Engineer: The target is a PadR family transcriptional regulator from Eubacteriales.

Target sequence: MKKELSKTSANKNIQNFEAQFKKSTTQLLVLHFLSKEEMYAYDIIRKTLELSNNVYKMPLLYNILNRLEEDNYIMQSRREVSKTNRVRVYYKITSNGLQYLLDLKHCYMQLSESVNNILFGEDSTT

Starting minibinder: MTREERLLDAIHDASDLNTDIMVKHREAAARVGSGEEAGRILDDAMSKINPVSAVIEVLLNALDD

Backbone model:
Amino acid sequence: MKKELSKTSANKNIQNFEAQFKKSTTQLLVLHFLSKEEMYAYDIIRKTLELSNNVYKMPLLYNILNRLEEDNYIMQSRREVSKTNRVRVYYKITSNGLQYLLDLKHCYMQLSESVNNILFGEDSTT
Amino acid sequence: MTREERLLDAIHDASDLNTDIMVKHREAAARVGSGEEAGRILDDAMSKINPVSAVIEVLLNALDD
């Protein structure tokens, strides 16, 4: 009884930790994909699912794309019309976006190294 | 068609719908030109996009089944 309640609370806390981590890193992944080729929203959703083995899901991708476009890190490169007569917008990374991506990768690397050194770094041995 | 393929097709259609909503609203906002009415039009776009994004989330989560 107490063990199950503790596990249930810990599971919620772990899910919250995971969600926050994904939220903070999704922008980095979107910029990375767009640095390699022009994509429209479904391309990014599909690539993210495939490369993360369904761990990263981007239900709010349009909000992310809108913000990145507002900040001039990505821009529309071309449009096409789907079979159901809906507009598809392809995005490409800008030079500002590429610099931001490089800065984000550097920041991520520094932070991940710092966390790993704290969590898994060796104490002194004799 | 597999269950996964049906889910991905639904996600694809919903993603295209959200793009279409925003493009049409941005064009409408550009035609009115002024900030407050243009802002209302873009807020209306998000009010329509957010429910579709919630459906996309349900479909994405169903891929784990």

Analyst: All structures and outcomes here are computed predictions, untested by experiment.

Engineer: With the starting design as the template, what is the net effect on binding of the swaps H12→F + R26→D + N61→K?

Analyst: A large predicted loss. In the template, binder H12 on the first helix hydrogen-bonds to target Y40 and R88 and rests against Y40 and Y42. Binder R26 hydrogen-bonds to target N66 and forms a salt bridge with E69, while N61 on the second helix only grazes target K57. The variant cannot be placed reliably. Phenylalanine lacks histidine's polar atoms, and aspartate would face E69 with a like charge, but the trial cannot apportion blame.

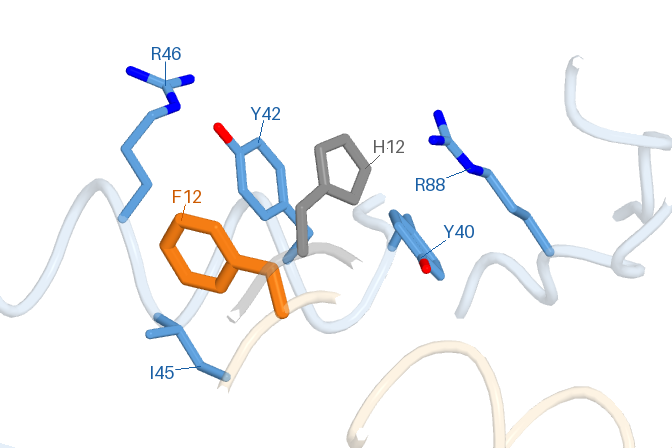
The H12→F swap near target Y40, Y42, I45, R46 and R88, with the old side chain gray, the new one orange and target residues blue. Dashes in these pictures mark polar contacts in a single prediction; the text follows the consensus of the predictions, so the two can differ.

Engineer: Does H12→Y alone improve, impair or maintain binding?

Analyst: It likely impairs it severely, and again no dependable pose emerges. Tyrosine can hydrogen-bond, but its hydroxyl lies farther out than histidine's ring nitrogens, so it may be unable to serve target Y40 and R88 together.

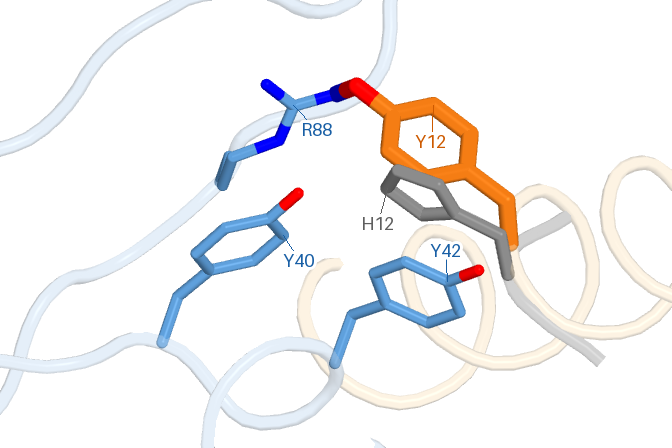
The H12→Y swap with target Y40, Y42 and R88.

Engineer: Is S15→A a downgrade from the template?

Analyst: No, it is predicted to be essentially a lateral move. Binder S15, on the first helix, lightly brushes target A41, Y42 and I45. With alanine, the backbone there hydrogen-bonds to target Y62. The serine hydroxyl seems dispensable, but the template keeps it.

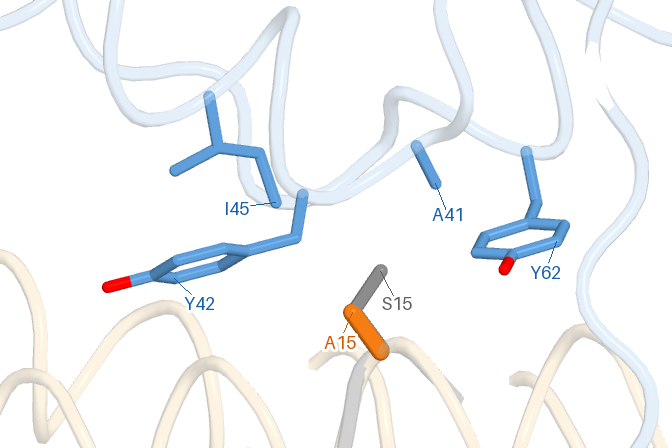
The S15→A swap with target A41, Y42, I45 and Y62.

Engineer: Does S15→H + D20→S + I49→L strengthen or weaken the complex?

Analyst: It is predicted to weaken it greatly, leaving no trustworthy pose. Binder D20 normally lies against target R86 and hydrogen-bonds to the backbone of V87, in a strand. Serine may be too short for that, and histidine may crowd position 15. Binder I49, on the second helix, has no consistent target contact to lose. Any of these swaps could contribute.

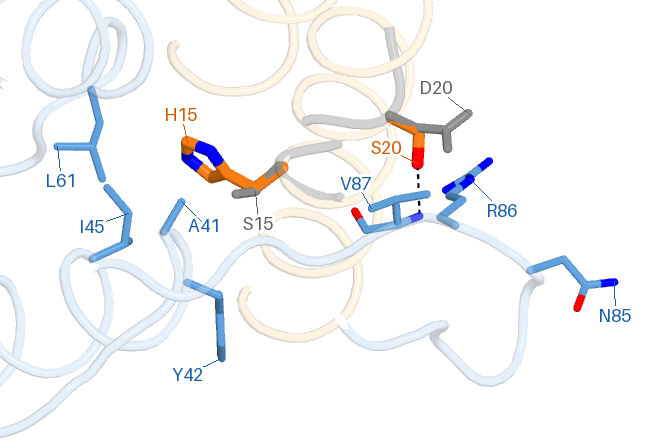
The S15→H and D20→S swaps with target A41, Y42, I45, L61, N85, R86 and V87.

Engineer: What is the net effect of I11→K?

Analyst: A large loss in predicted binding. Binder I11 nestles against Y42 and I45 on a target helix, and with lysine the binder finds no convincing placement. Putting a charge against that hydrophobic patch is probably costly.

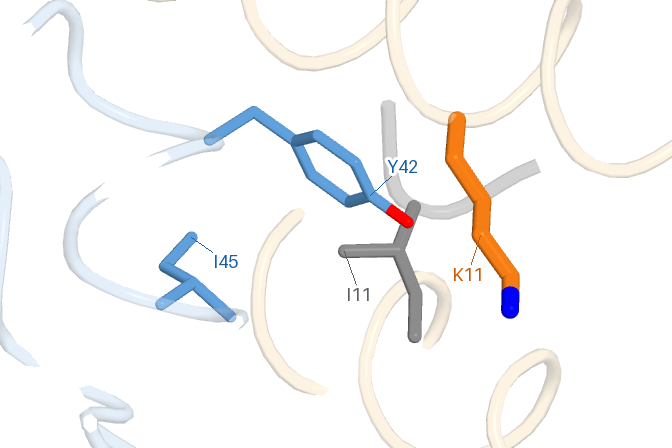
The I11→K swap with target Y42 and I45.

Engineer: What is your estimate for D16→W?

Analyst: It likely impairs binding. Binder D16 sits against target R86 and R88 and makes a salt bridge to R88. Tryptophan gives that up and just skims target Y62 as the pose shifts. Binder E4 gains a salt bridge to target R46, and L8 moves from R46 to Y42 and I45, but I11 leaves Y42 and H12 loses its bond to Y40. A bulky neutral ring seems a poor partner for these arginines.

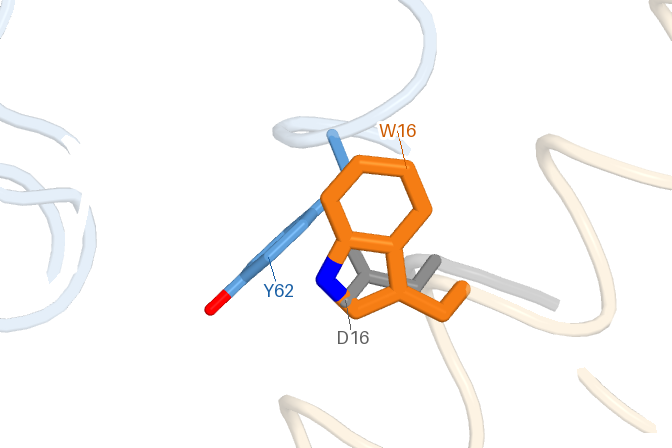
The D16→W swap with target Y62, the old binder laid onto the new pose.

Engineer: Should N18→Q be considered a downgrade?

Analyst: No, it is a predicted upgrade and becomes the template. Binder N18, on the first helix, hardly reaches target Y62, whereas glutamine settles against it. The extra methylene probably supplies the reach while keeping a polar tip. Elsewhere, binder V23 gains contact with target R79, and R26 loses its hydrogen bond to N66.

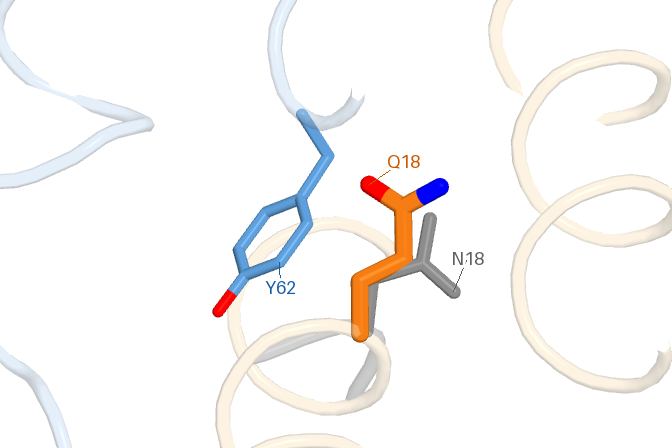
The N18→Q swap with target Y62.

Engineer: On this template, does H12→Y strengthen or weaken the complex?

Analyst: It weakens it sharply in the prediction. This time there is a pose to read. Tyrosine touches target Y40, Y42 and R88 and keeps the hydrogen bond to R88, but loses the one to Y40. Binder L8 also loses its backbone hydrogen bond to Y42 and its contact with R46. Binder R26 regains target N66, which apparently does not compensate.

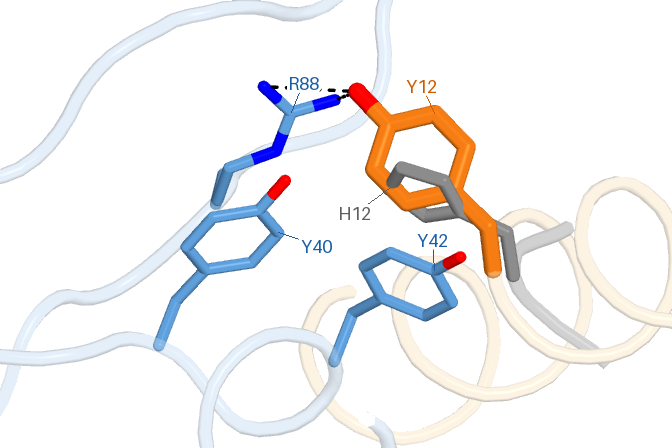
The H12→Y swap with target Y40, Y42 and R88.

Engineer: What is the net effect with a smaller residue, H12→V?

Analyst: A large predicted loss. Valine retains only the contact with target Y42 and cannot hydrogen-bond to Y40 or R88. Binder L8 and R26 change just as they do with tyrosine. Excess bulk therefore seems unlikely to be the whole problem at this position.

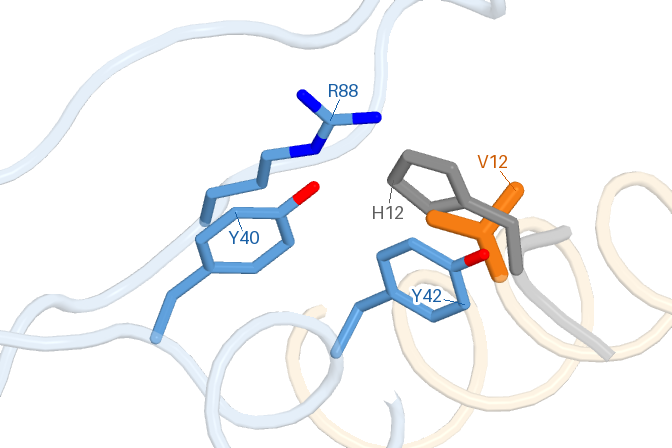
The H12→V swap with target Y40, Y42 and R88.

Engineer: And does H12→W improve, impair or maintain binding?

Analyst: It likely impairs it badly, with no reliable pose. Tryptophan has a ring nitrogen, but it only donates a hydrogen bond and sits in a much larger frame. Together, these trials suggest the site wants histidine's compact ring, able both to donate and to accept.

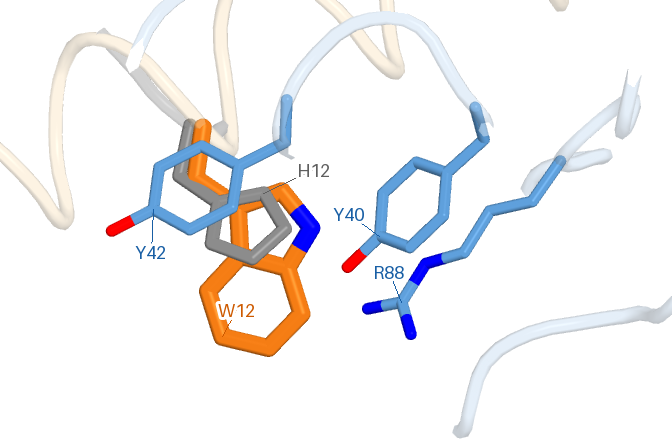
The H12→W swap with target Y40, Y42 and R88.

Engineer: Is S15→M + T19→D + M46→F a downgrade from the template?

Analyst: Yes, a predicted downgrade. Methionine at binder position 15 makes fuller contact with target A41, Y42 and I45, and F46 on the second helix presses against target N63 and N66, which M46 only grazes. However, binder I11 loses I45. Binder T19, on the first helix, touches target R88 and V89, while aspartate keeps only R88. Methionine may displace I11, or the new charge may fit poorly, but the swaps cannot be separated.

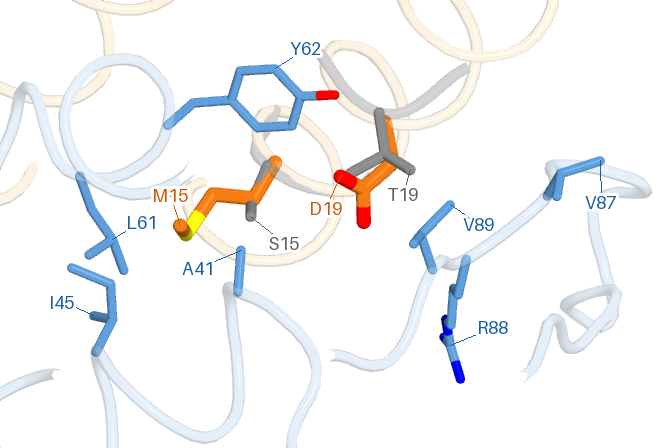
The T19→D and S15→M swaps with target A41, I45, L61, Y62, V87, R88 and V89.

Engineer: Does L17→M strengthen or weaken the complex?

Analyst: Neither, according to the prediction, so the template stands. Both side chains lie against target R86, though binder D13 loses its backbone hydrogen bond to that residue in the variant. Either hydrophobic chain seems adequate beside the arginine.

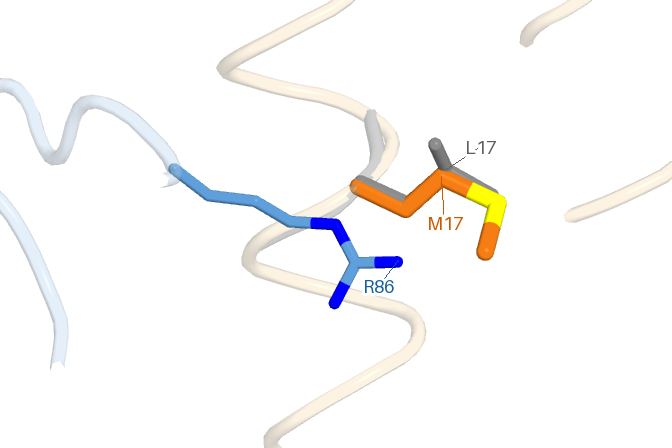
The L17→M swap with target R86.

Engineer: What is the net effect of L8→A + T19→V + V23→P?

Analyst: A net loss in predicted binding, with a shifted pose. Binder A8 touches target Y42 but lacks L8's backbone bond to it and its contact with R46. V19 meets target Y62 instead of R88 and V89, and P23 gives up V23's hold on R79 and V87. Binder M1 picks up target T84 and E4 bonds to Y42, but I11 loses Y42 and I45, and H12 its bond to Y40. Proline may distort the first helix, though that swap is not isolated.

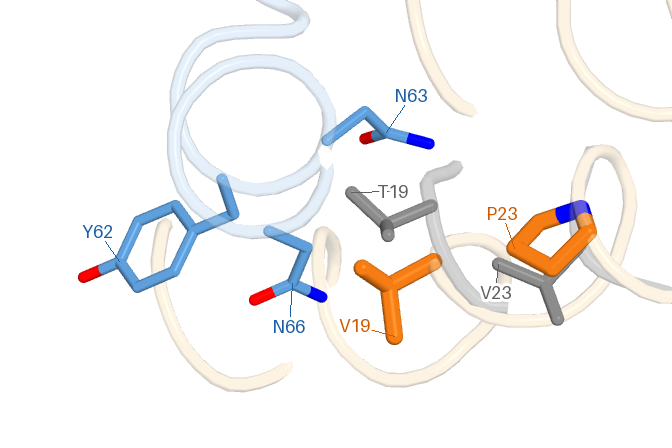
The T19→V and V23→P swaps with target Y62, N63 and N66, the old binder laid onto the new pose.

Engineer: What is your estimate for E4→R + D13→E + T19→S?

Analyst: It likely improves binding, and all three swaps enter the template. Binder S19 trades threonine's contacts with target R88 and V89 for hydrogen bonds to Y62 and the backbone of V87 and V89. Dropping the methyl may let the hydroxyl approach the strand more closely. Binder E13 touches and hydrogen-bonds to T84 in a target loop, replacing D13's backbone bond to R86. Binder R4 brushes target N54, where E4 has no lasting contact. The credit belongs to the set.

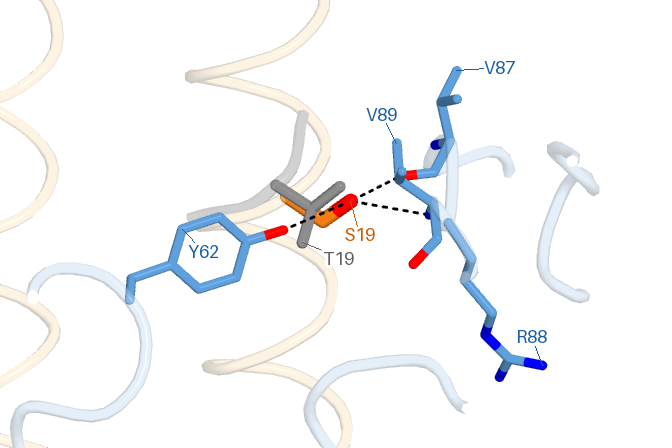
The T19→S swap with target Y62, V87, R88 and V89.

Engineer: Is E36→G a downgrade?

Analyst: No, essentially a lateral move in the prediction, and it is not carried forward. Neither residue at this position on the binder's second helix holds a contact with the target. Binder L17 loses target R86 and V23 loses R79, with no evident effect overall.

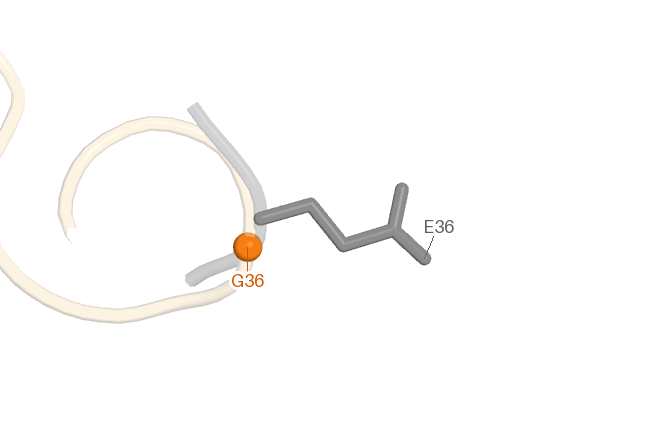
The E36→G swap, with no target residue close enough to be drawn.

Engineer: Does D16→E + I49→T + D64→N strengthen or weaken the complex?

Analyst: It is predicted to weaken it greatly. Binder E16 keeps the salt bridge to target R88 and adds a hydrogen bond to S82, but no longer nests against R86 and R88. Binder H12 loses its bond to R88, and E13 loses T84. On the second helix, neutral N64 forfeits D64's salt bridge to target K57 and merely skims N54 and K57, while T49 loses I49's faint touch on target Y62. The longer acid may disturb its neighbors, but the lost charge could matter too.

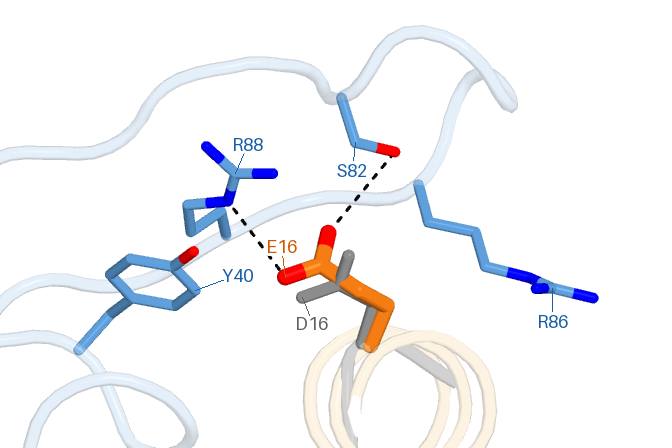
The D16→E swap with target Y40, S82, R86 and R88.

Engineer: Which design is best overall?

Analyst: The one carrying E4→R + D13→E + N18→Q + T19→S. It is predicted to bind far better than the start, with a confidently modelled interface.

Final sequence: MTRRERLLDAIHEASDLQSDIMVKHREAAARVGSGEEAGRILDDAMSKINPVSAVIEVLLNALDD

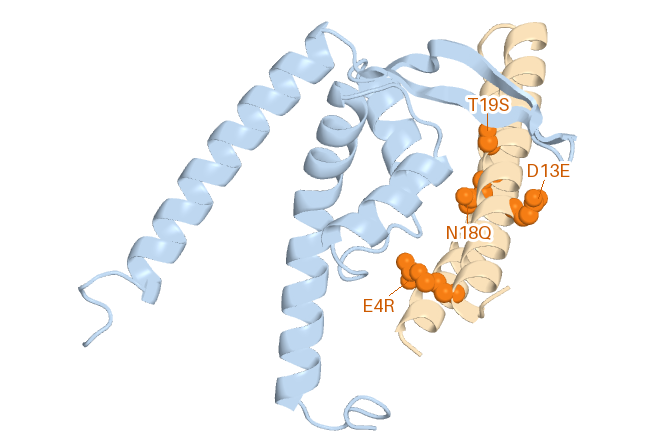
The whole final complex, target pale blue and binder pale orange, with side chains that differ from the start as orange spheres.

Engineer: What does this target want from a binder?

Analyst: The predictions favor a first helix with hydrophobic I11 against target Y42 and I45, histidine at 12 bonding to Y40 and R88, and a short acid at 16 beside R86 and R88. Glutamine at binder position 18 suits target Y62. Serine at 19, bonding to Y62 and the strand backbone, and glutamate at 13, reaching T84, are favored as part of a set.

Other contacts persist but are never tested singly. Binder L8 meets target R46, D20 and V23 meet V87, and R26 and E27 pair with E69 and R79. On the second helix, binder S53, I56, E57, L60 and L63 cover the target surface formed by L49, K57 and P59, and D64 pairs with K57.

Alanine at binder position 15, methionine at 17 and glycine at 36 appear tolerated. The predictions argue against replacing H12, charging position 11 or putting a bulky ring at 16. Less directly, they caution against large residues at 15, proline within the first helix and breaking the salt bridges.